Substitutions in a helical minibinder against a Thiamine S protein

The surface that the binder covered on this Thiamine S protein, from Methanomicrobiaceae, was a stretch of beta strands bordered by loops and a little helix. Aromatic and other hydrophobic side chains lay on the strands alongside charged ones, and the loops offered backbone groups for hydrogen bonding.

The target sequence was: MRIKIKFYARFQEYFGSEIIKEIDNNSTDTLKSIAKSVTEDNPEGQAFIFDDAGNFYDYVILMKNGERIYSDDADEISAEDGDEIRIFPPVSGG

The starting design, a minibinder of 83 residues, was: ETEILRLYKAYMDKVENGGLSNEEKLRALQRLIYRLFSLFDKLRKSGLAPEEMERVEDDFAKDANKAMVMAERARARIARENQ

Every structure and effect described here came from a computer prediction of the interface, and none was measured.

The starting binder met the target through its second and third helices. From the second, Gln30 and Ile33 rested against target Ser92 and Val91, Phe37 and Phe40 lay on the strands, and Arg44 reached the target loop at Gly66. From the third, Phe60, Ala61, Asn65, Met68, Val69 and Glu72 covered a path from target Met63 and Phe88 past Tyr8 to Arg10. Each variant was made from the best design so far, called the baseline, and compared with it. A substitution was carried forward only if it improved on that baseline.

The first variant had asparagine in place of binder Arg44, and it was predicted to diminish binding sharply. The arginine had lain along target Gly66 and Glu67 and formed a hydrogen bond to the Gly66 backbone. With asparagine, the binder could not be placed reliably on the target, so there were no new contacts to inspect. The shorter side chain may have failed to reach the loop, and asparagine is also less suited to a helix.

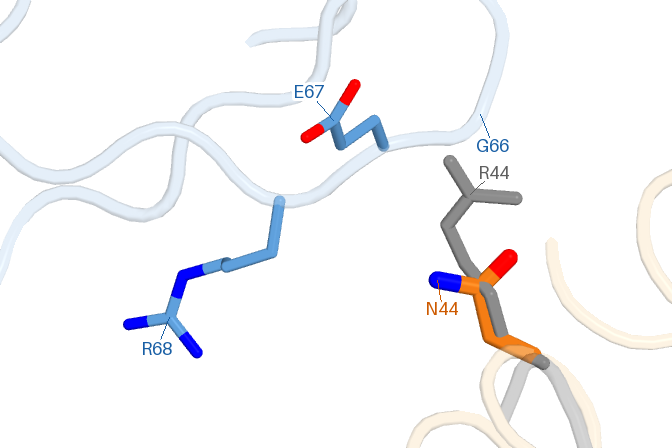
Asparagine (new, orange) in place of binder Arg44 (old, gray), laid onto the earlier pose, with target Gly66, Glu67 and Arg68 in blue. Dashes in these pictures mark polar contacts in a single prediction; some don't hold up in repeat predictions, and the text doesn't count them.

Histidine in place of binder Tyr34, on the second helix, was expected to hurt badly. The tyrosine had only grazed target Val91, yet the histidine variant had no dependable binding arrangement. So slight a contact did not explain so large a loss.

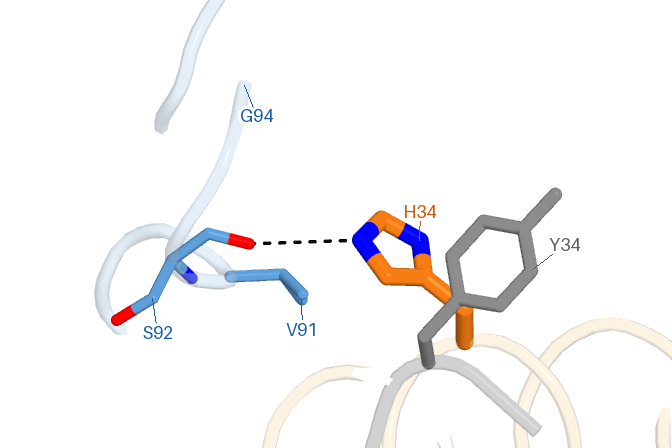
Histidine in place of binder Tyr34, with target Val91, Ser92 and Gly94.

On the third helix, phenylalanine in place of binder Asn65 greatly diminished predicted binding. The asparagine had rested against target Tyr8 while hydrogen bonding to the backbone of Ala9. A phenyl ring cannot make that bond and needs more room, and either difference could explain why the modelled complex became uncertain.

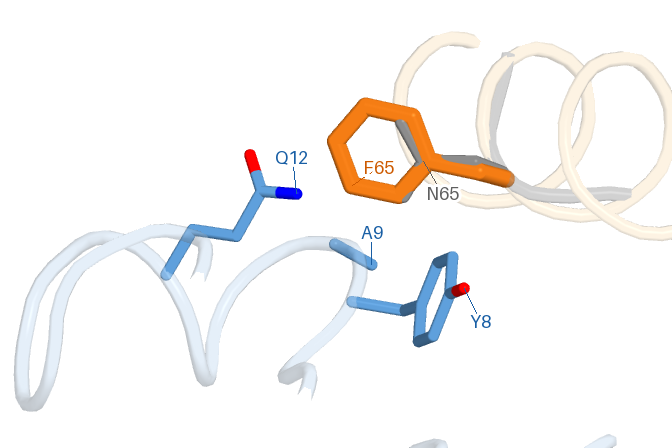
Phenylalanine in place of binder Asn65, laid onto the earlier pose, with target Tyr8, Ala9 and Gln12.

Valine in place of binder Ala74 was expected to hurt a great deal. This third-helix alanine had made no consistent contact with the target, and the variant could not be positioned with confidence. The contacts offered no explanation, although a branched valine might have strained the helix or crowded the binder's own packing.

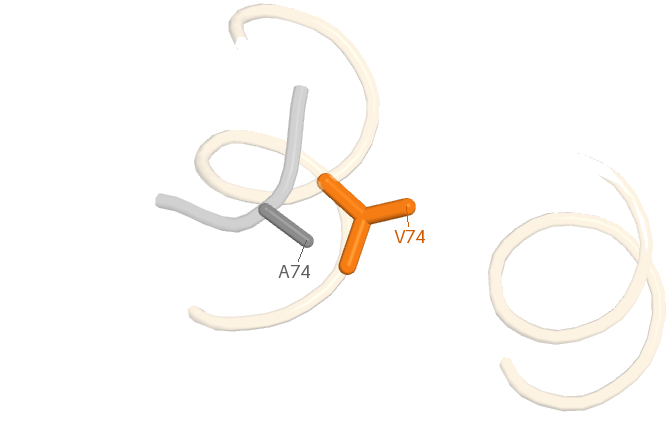
Valine in place of binder Ala74, with no target residue close enough to be drawn.

With glycine in place of binder Lys66, binding was predicted to diminish. The lysine had no lasting partner on the target, but the binder's placement became doubtful without it. Glycine tends to loosen helices, so it may have unsettled the turn that carried the neighbouring binder Asn65.

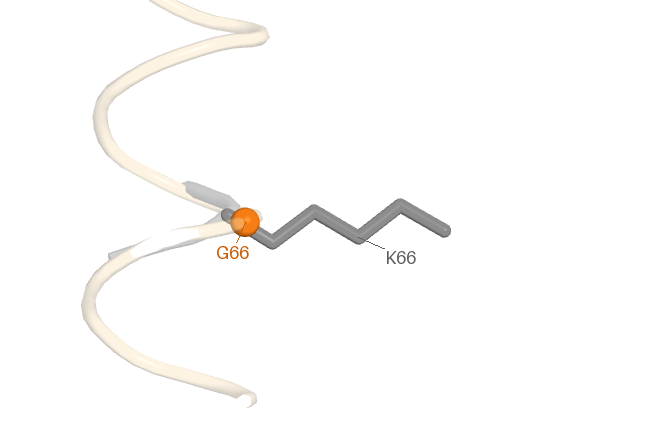
Glycine in place of binder Lys66, with no target residue near enough to show.

Tyrosine in place of binder Asn65 was expected to hurt severely. No trustworthy arrangement replaced the one in which asparagine had met target Tyr8 and Ala9. Tyrosine can form hydrogen bonds, but its hydroxyl sits at the far end of a large ring, probably in no position to stand in for the compact amide.

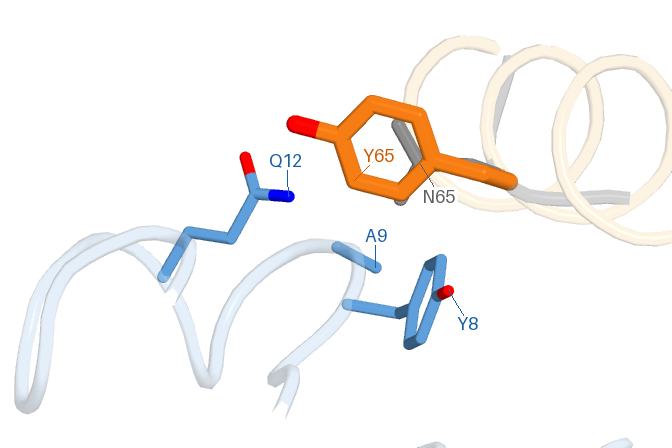
Tyrosine in place of binder Asn65, overlaid on the earlier pose, with target Tyr8, Ala9 and Gln12.

The next variant, valine in place of binder Ile33, was predicted to diminish binding. Both side chains sat against target Val91, but valine is one carbon smaller and presumably covered that hydrophobic loop residue less fully. Farther along the helix, binder Arg44 shifted its backbone hydrogen bond from target Gly66 to the target's own Asn65, leaning on that residue and leaving Glu67.

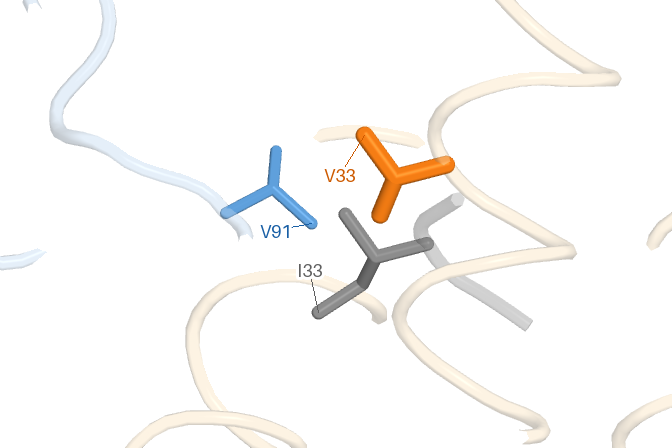
Valine in place of binder Ile33, with target Val91.

Arginine in place of binder Ala61 was expected to hurt greatly. The small alanine had fitted against target Tyr8, whereas the arginine variant found no convincing seat on the target. Target Lys6 and Arg86 lay on the nearby strands, so a long, positive side chain may have met both crowding and repulsion.

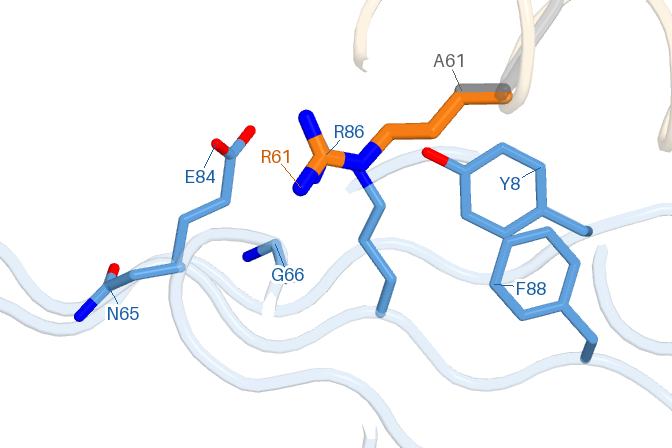
Arginine in place of binder Ala61, laid onto the earlier pose, with target residues including Tyr8, Glu84, Arg86 and Phe88.

Serine in place of binder Asn65 diminished predicted binding steeply, and the complex was too uncertain for its contacts to be read. Serine is small and polar, so excess bulk could not account for every loss at this position. It was probably too short to both touch target Tyr8 and bond to the Ala9 backbone as asparagine had.

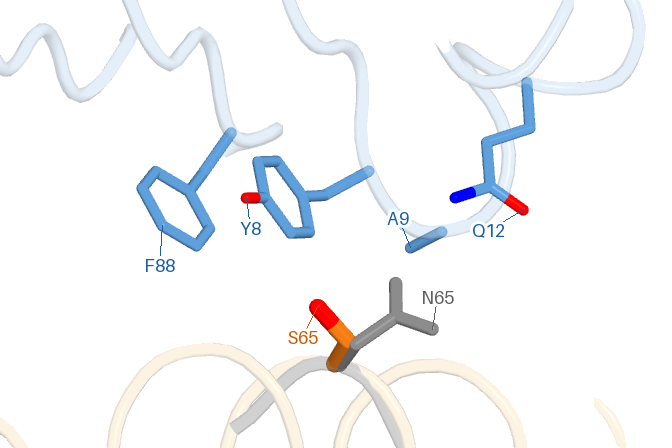
Serine in place of binder Asn65, overlaid on the earlier pose, with target Tyr8, Ala9, Gln12 and Phe88.

Glutamine in place of binder Asn65 was expected to hurt heavily. It offered the same amide on a side chain one carbon longer, yet gave no reliable placement. This suggested that the fit against target Tyr8 and Ala9 depended on exactly where the amide sat, since a backbone partner has little freedom to move and meet it.

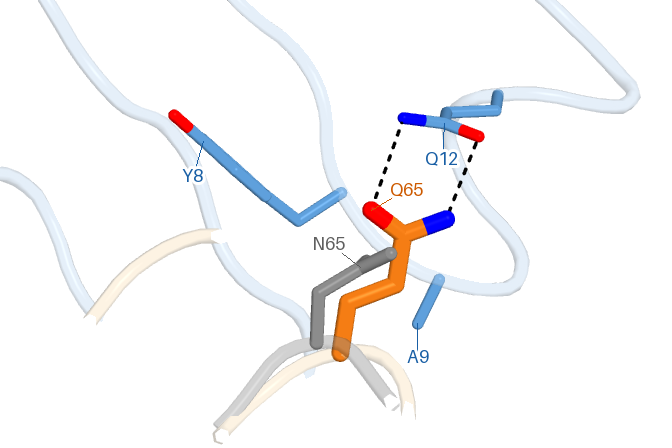
Glutamine in place of binder Asn65, with target Tyr8, Ala9 and Gln12.

Valine in place of binder Ala64 was predicted to boost binding greatly, and this variant became the baseline. The alanine, on the third helix, had made no regular contact with the target, while valine reached the ring of target Phe88. Its extra methyl groups probably filled a gap between binder Phe60 and Met68, which already touched that ring. The same exchange had been unfavourable at binder position 74, so its value depended on the surroundings.

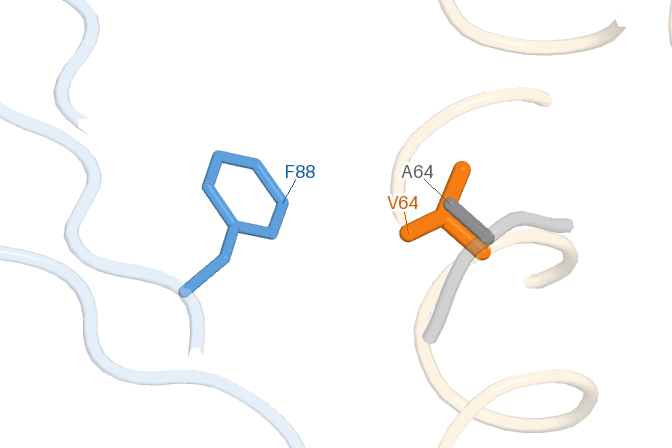
Valine in place of binder Ala64, with target Phe88.

On the baseline carrying Val64, valine in place of binder Ile33 was expected to hurt. As before, the contact with target Val91 survived with a smaller side chain. The repeated result suggested that better packing on the third helix had not removed the benefit of isoleucine's extra bulk on the second.

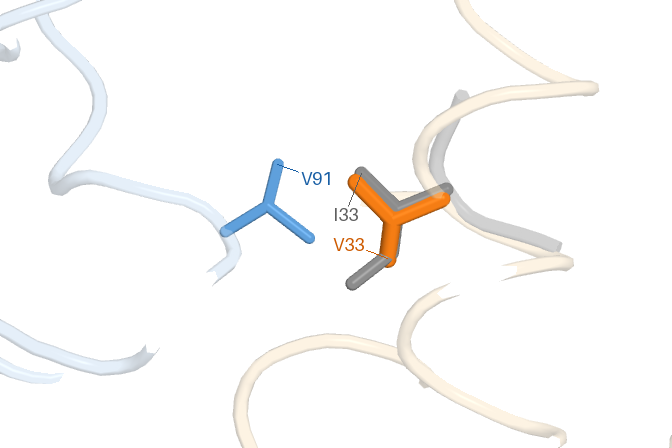
Valine in place of binder Ile33, shown beside target Val91.

With valine in place of binder Asn65, binding was predicted to diminish drastically. The binder no longer had a well-defined position, and a valine side chain could not have supplied the hydrogen bond to target Ala9. Adjacent binder positions thus seemed to need different chemistry, with 64 facing a hydrophobic ring and 65 reaching polar backbone.

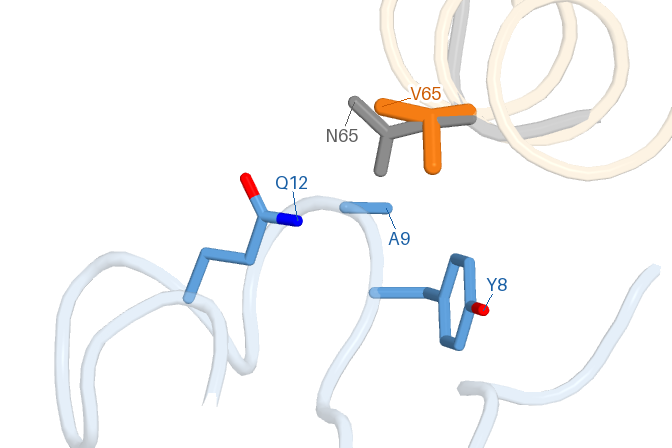
Valine in place of binder Asn65, laid onto the earlier pose, with target Tyr8, Ala9 and Gln12.

Serine in place of binder Glu57 was expected to help, and it joined Val64 in the baseline. The glutamate, on the third helix, had formed a salt bridge with target Arg86 but had also sat near the negative charge of target Glu84. Serine held Arg86 through a hydrogen bond instead, and relief from the repulsion plausibly outweighed the lost salt bridge. Elsewhere, binder Ala61 settled back against target Tyr8, and binder Arg75 came near the similarly charged target Arg10.

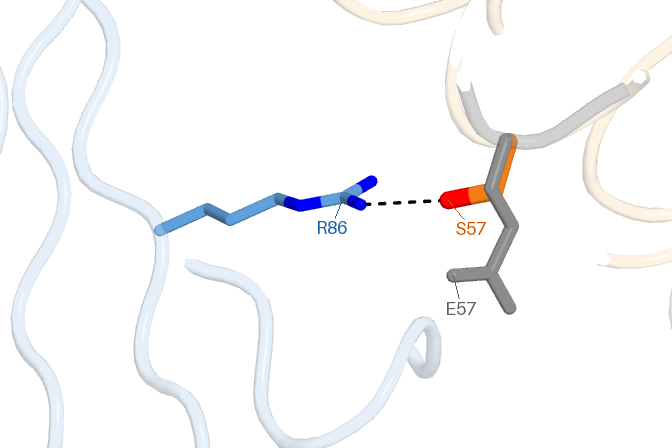
Serine in place of binder Glu57, with target Arg86.

Asparagine in place of binder Arg44, now tried alongside Val64 and Ser57, was predicted to diminish binding by a wide margin. This time the contacts could be read: asparagine only brushed target Gly66 and Glu67 and lacked the backbone hydrogen bond. Binder Gln30 also lost its hold on target Val91, and binder Phe37 left target Met63. Binder Ala61 and Asp58 met target Arg86, the aspartate forming a salt bridge but lying close to target Glu84. Such scattered changes suggested that the whole binder had shifted.

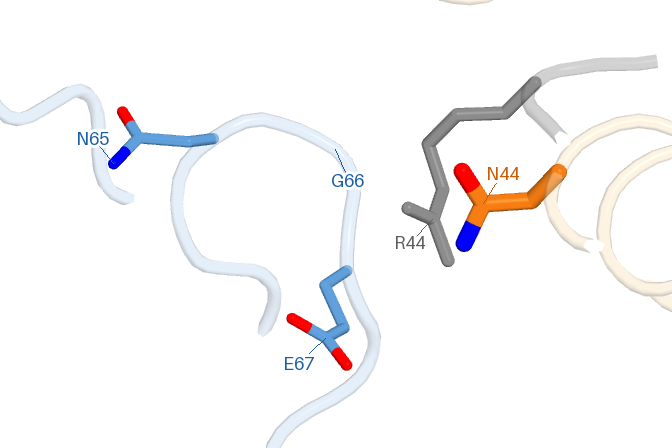
Asparagine in place of binder Arg44, with target Asn65, Gly66 and Glu67.

Threonine in place of binder Phe37 was expected to hurt severely. The phenyl ring had spanned target Ile61, Met63 and Phe88, the hydrophobic patch on the strands, and without it no credible complex emerged. A small, partly polar threonine would probably have left much of that patch uncovered.

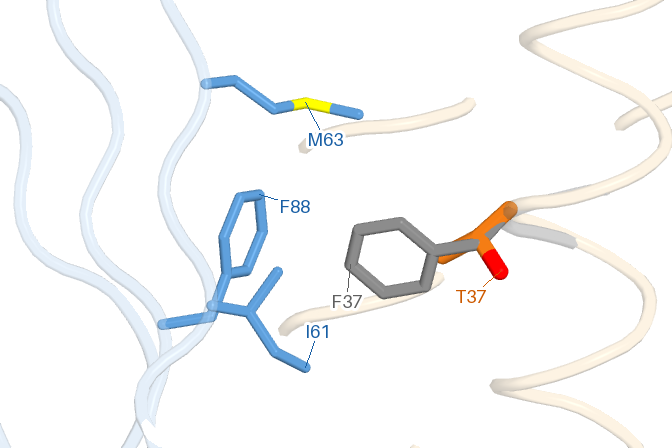
Threonine in place of binder Phe37, overlaid on the earlier pose, with target Ile61, Met63 and Phe88.

Aspartate in place of binder Ala61 was predicted to boost binding, and it was carried forward with Ser57 and Val64. Alanine had simply touched target Tyr8. Aspartate kept that contact, added a hydrogen bond to the tyrosine, and formed salt bridges with target Lys6 and Arg86. A preference for negative charge here would also fit the earlier loss with arginine. Meanwhile, binder Tyr34 gained a hydrogen bond to target Ser92, binder Phe37 reached target Val91, and binder Phe40 moved from target Met63 to Arg86. Binder Met68 left target Ala9, and binder Arg75 drew away from target Arg10.

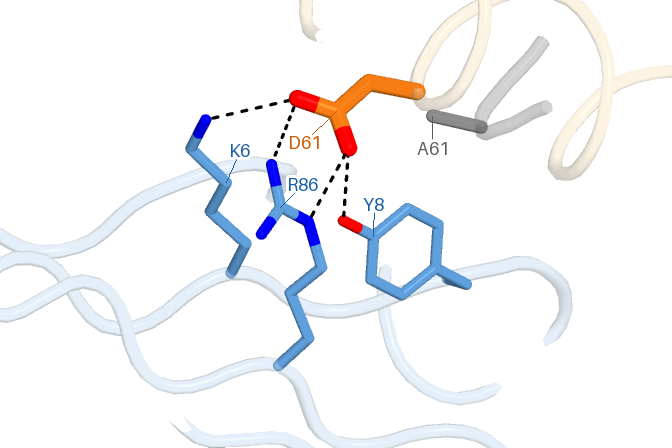
Aspartate in place of binder Ala61, with target Lys6, Tyr8 and Arg86.

Glutamate in place of binder Asp61 was expected to hurt. It preserved the salt bridge with target Lys6 and the interactions with Tyr8, but lost the bridge to Arg86. Binder Tyr34 gave up its bond to target Ser92, binder Phe37 left target Val91, and binder Phe40 returned from target Arg86 to Met63. Since the charge was unchanged, the likely cause was length, with the shorter aspartate better placed between the target's positive groups.

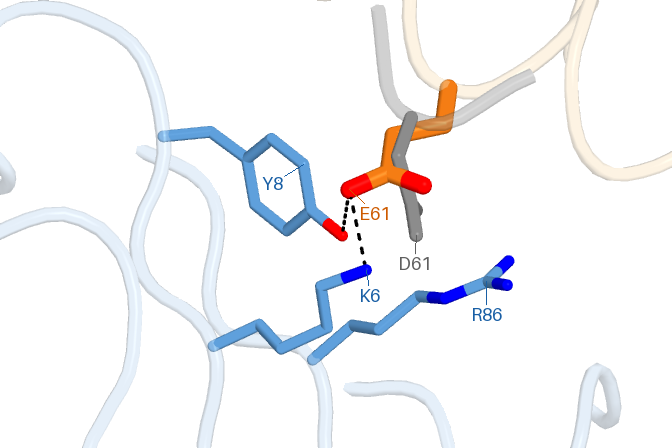
Glutamate in place of binder Asp61, with target Lys6, Tyr8 and Arg86.

Leucine in place of binder Arg44 left predicted binding about the same, and the baseline kept its arginine. That arginine had lain along the loop, bonded to the target Gly66 backbone and formed a salt bridge with Glu67. Leucine merely skimmed target Asn65 and Gly66, and binder Ser57 lost its hydrogen bond to target Arg86. Those polar contacts therefore appeared dispensable on this baseline, and contacts alone did not explain why asparagine had fared so much worse. Leucine may have preserved the helix preference and hydrocarbon bulk of arginine, or Asp61, absent from the asparagine variants, may have made the position more forgiving.

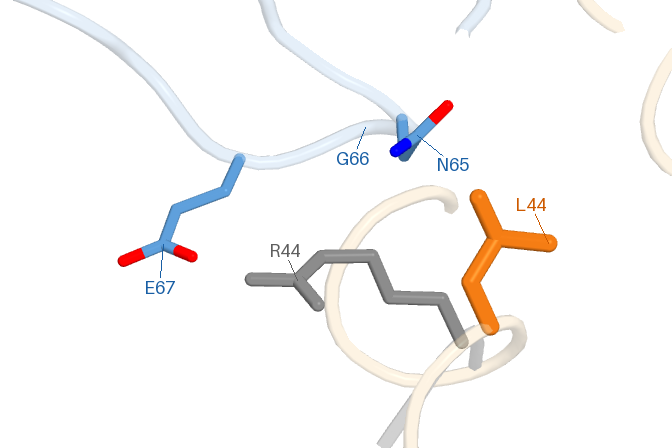
Leucine in place of binder Arg44, with target Asn65, Gly66 and Glu67.

The best design overall had serine in place of Glu57, aspartate in place of Ala61 and valine in place of Ala64, all on the binder's third helix. Together they were predicted to boost binding greatly over the start, and the interface was modelled with confidence.

Its sequence was: ETEILRLYKAYMDKVENGGLSNEEKLRALQRLIYRLFSLFDKLRKSGLAPEEMERVSDDFDKDVNKAMVMAERARARIARENQ

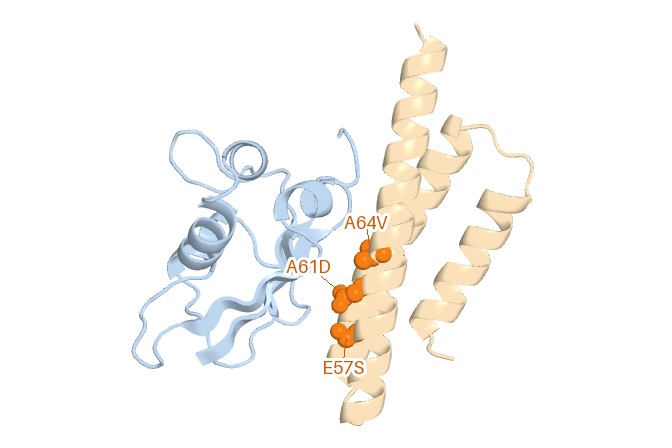
The whole final complex, with the target in pale blue, the binder in pale orange, and the substituted Ser57, Asp61 and Val64 side chains as orange spheres.

Against this target, the predictions favoured a binder that covered the hydrophobic strand surface at Ile61, Met63 and Phe88. Binder Phe37 and Val64 served that purpose, together with Phe60 and Met68, which were never varied. Near target Val91, isoleucine was preferred to valine at binder position 33, and tyrosine to histidine at 34. The favoured polar residues were short: asparagine at binder position 65 for the target Ala9 backbone, aspartate at 61 for target Lys6, Tyr8 and Arg86, and a neutral serine at 57, where target Glu84 lay beside Arg86. Binder position 44 accepted arginine or, on the last baseline, leucine.

The predictions went against every replacement tried for binder Asn65, and against threonine at 37, asparagine at 44, and either a positive charge or a longer acid at 61. They also disfavoured glycine at binder position 66 and valine at 74, which suggested that residues without a steady target contact still had to support the helix that presented the interface.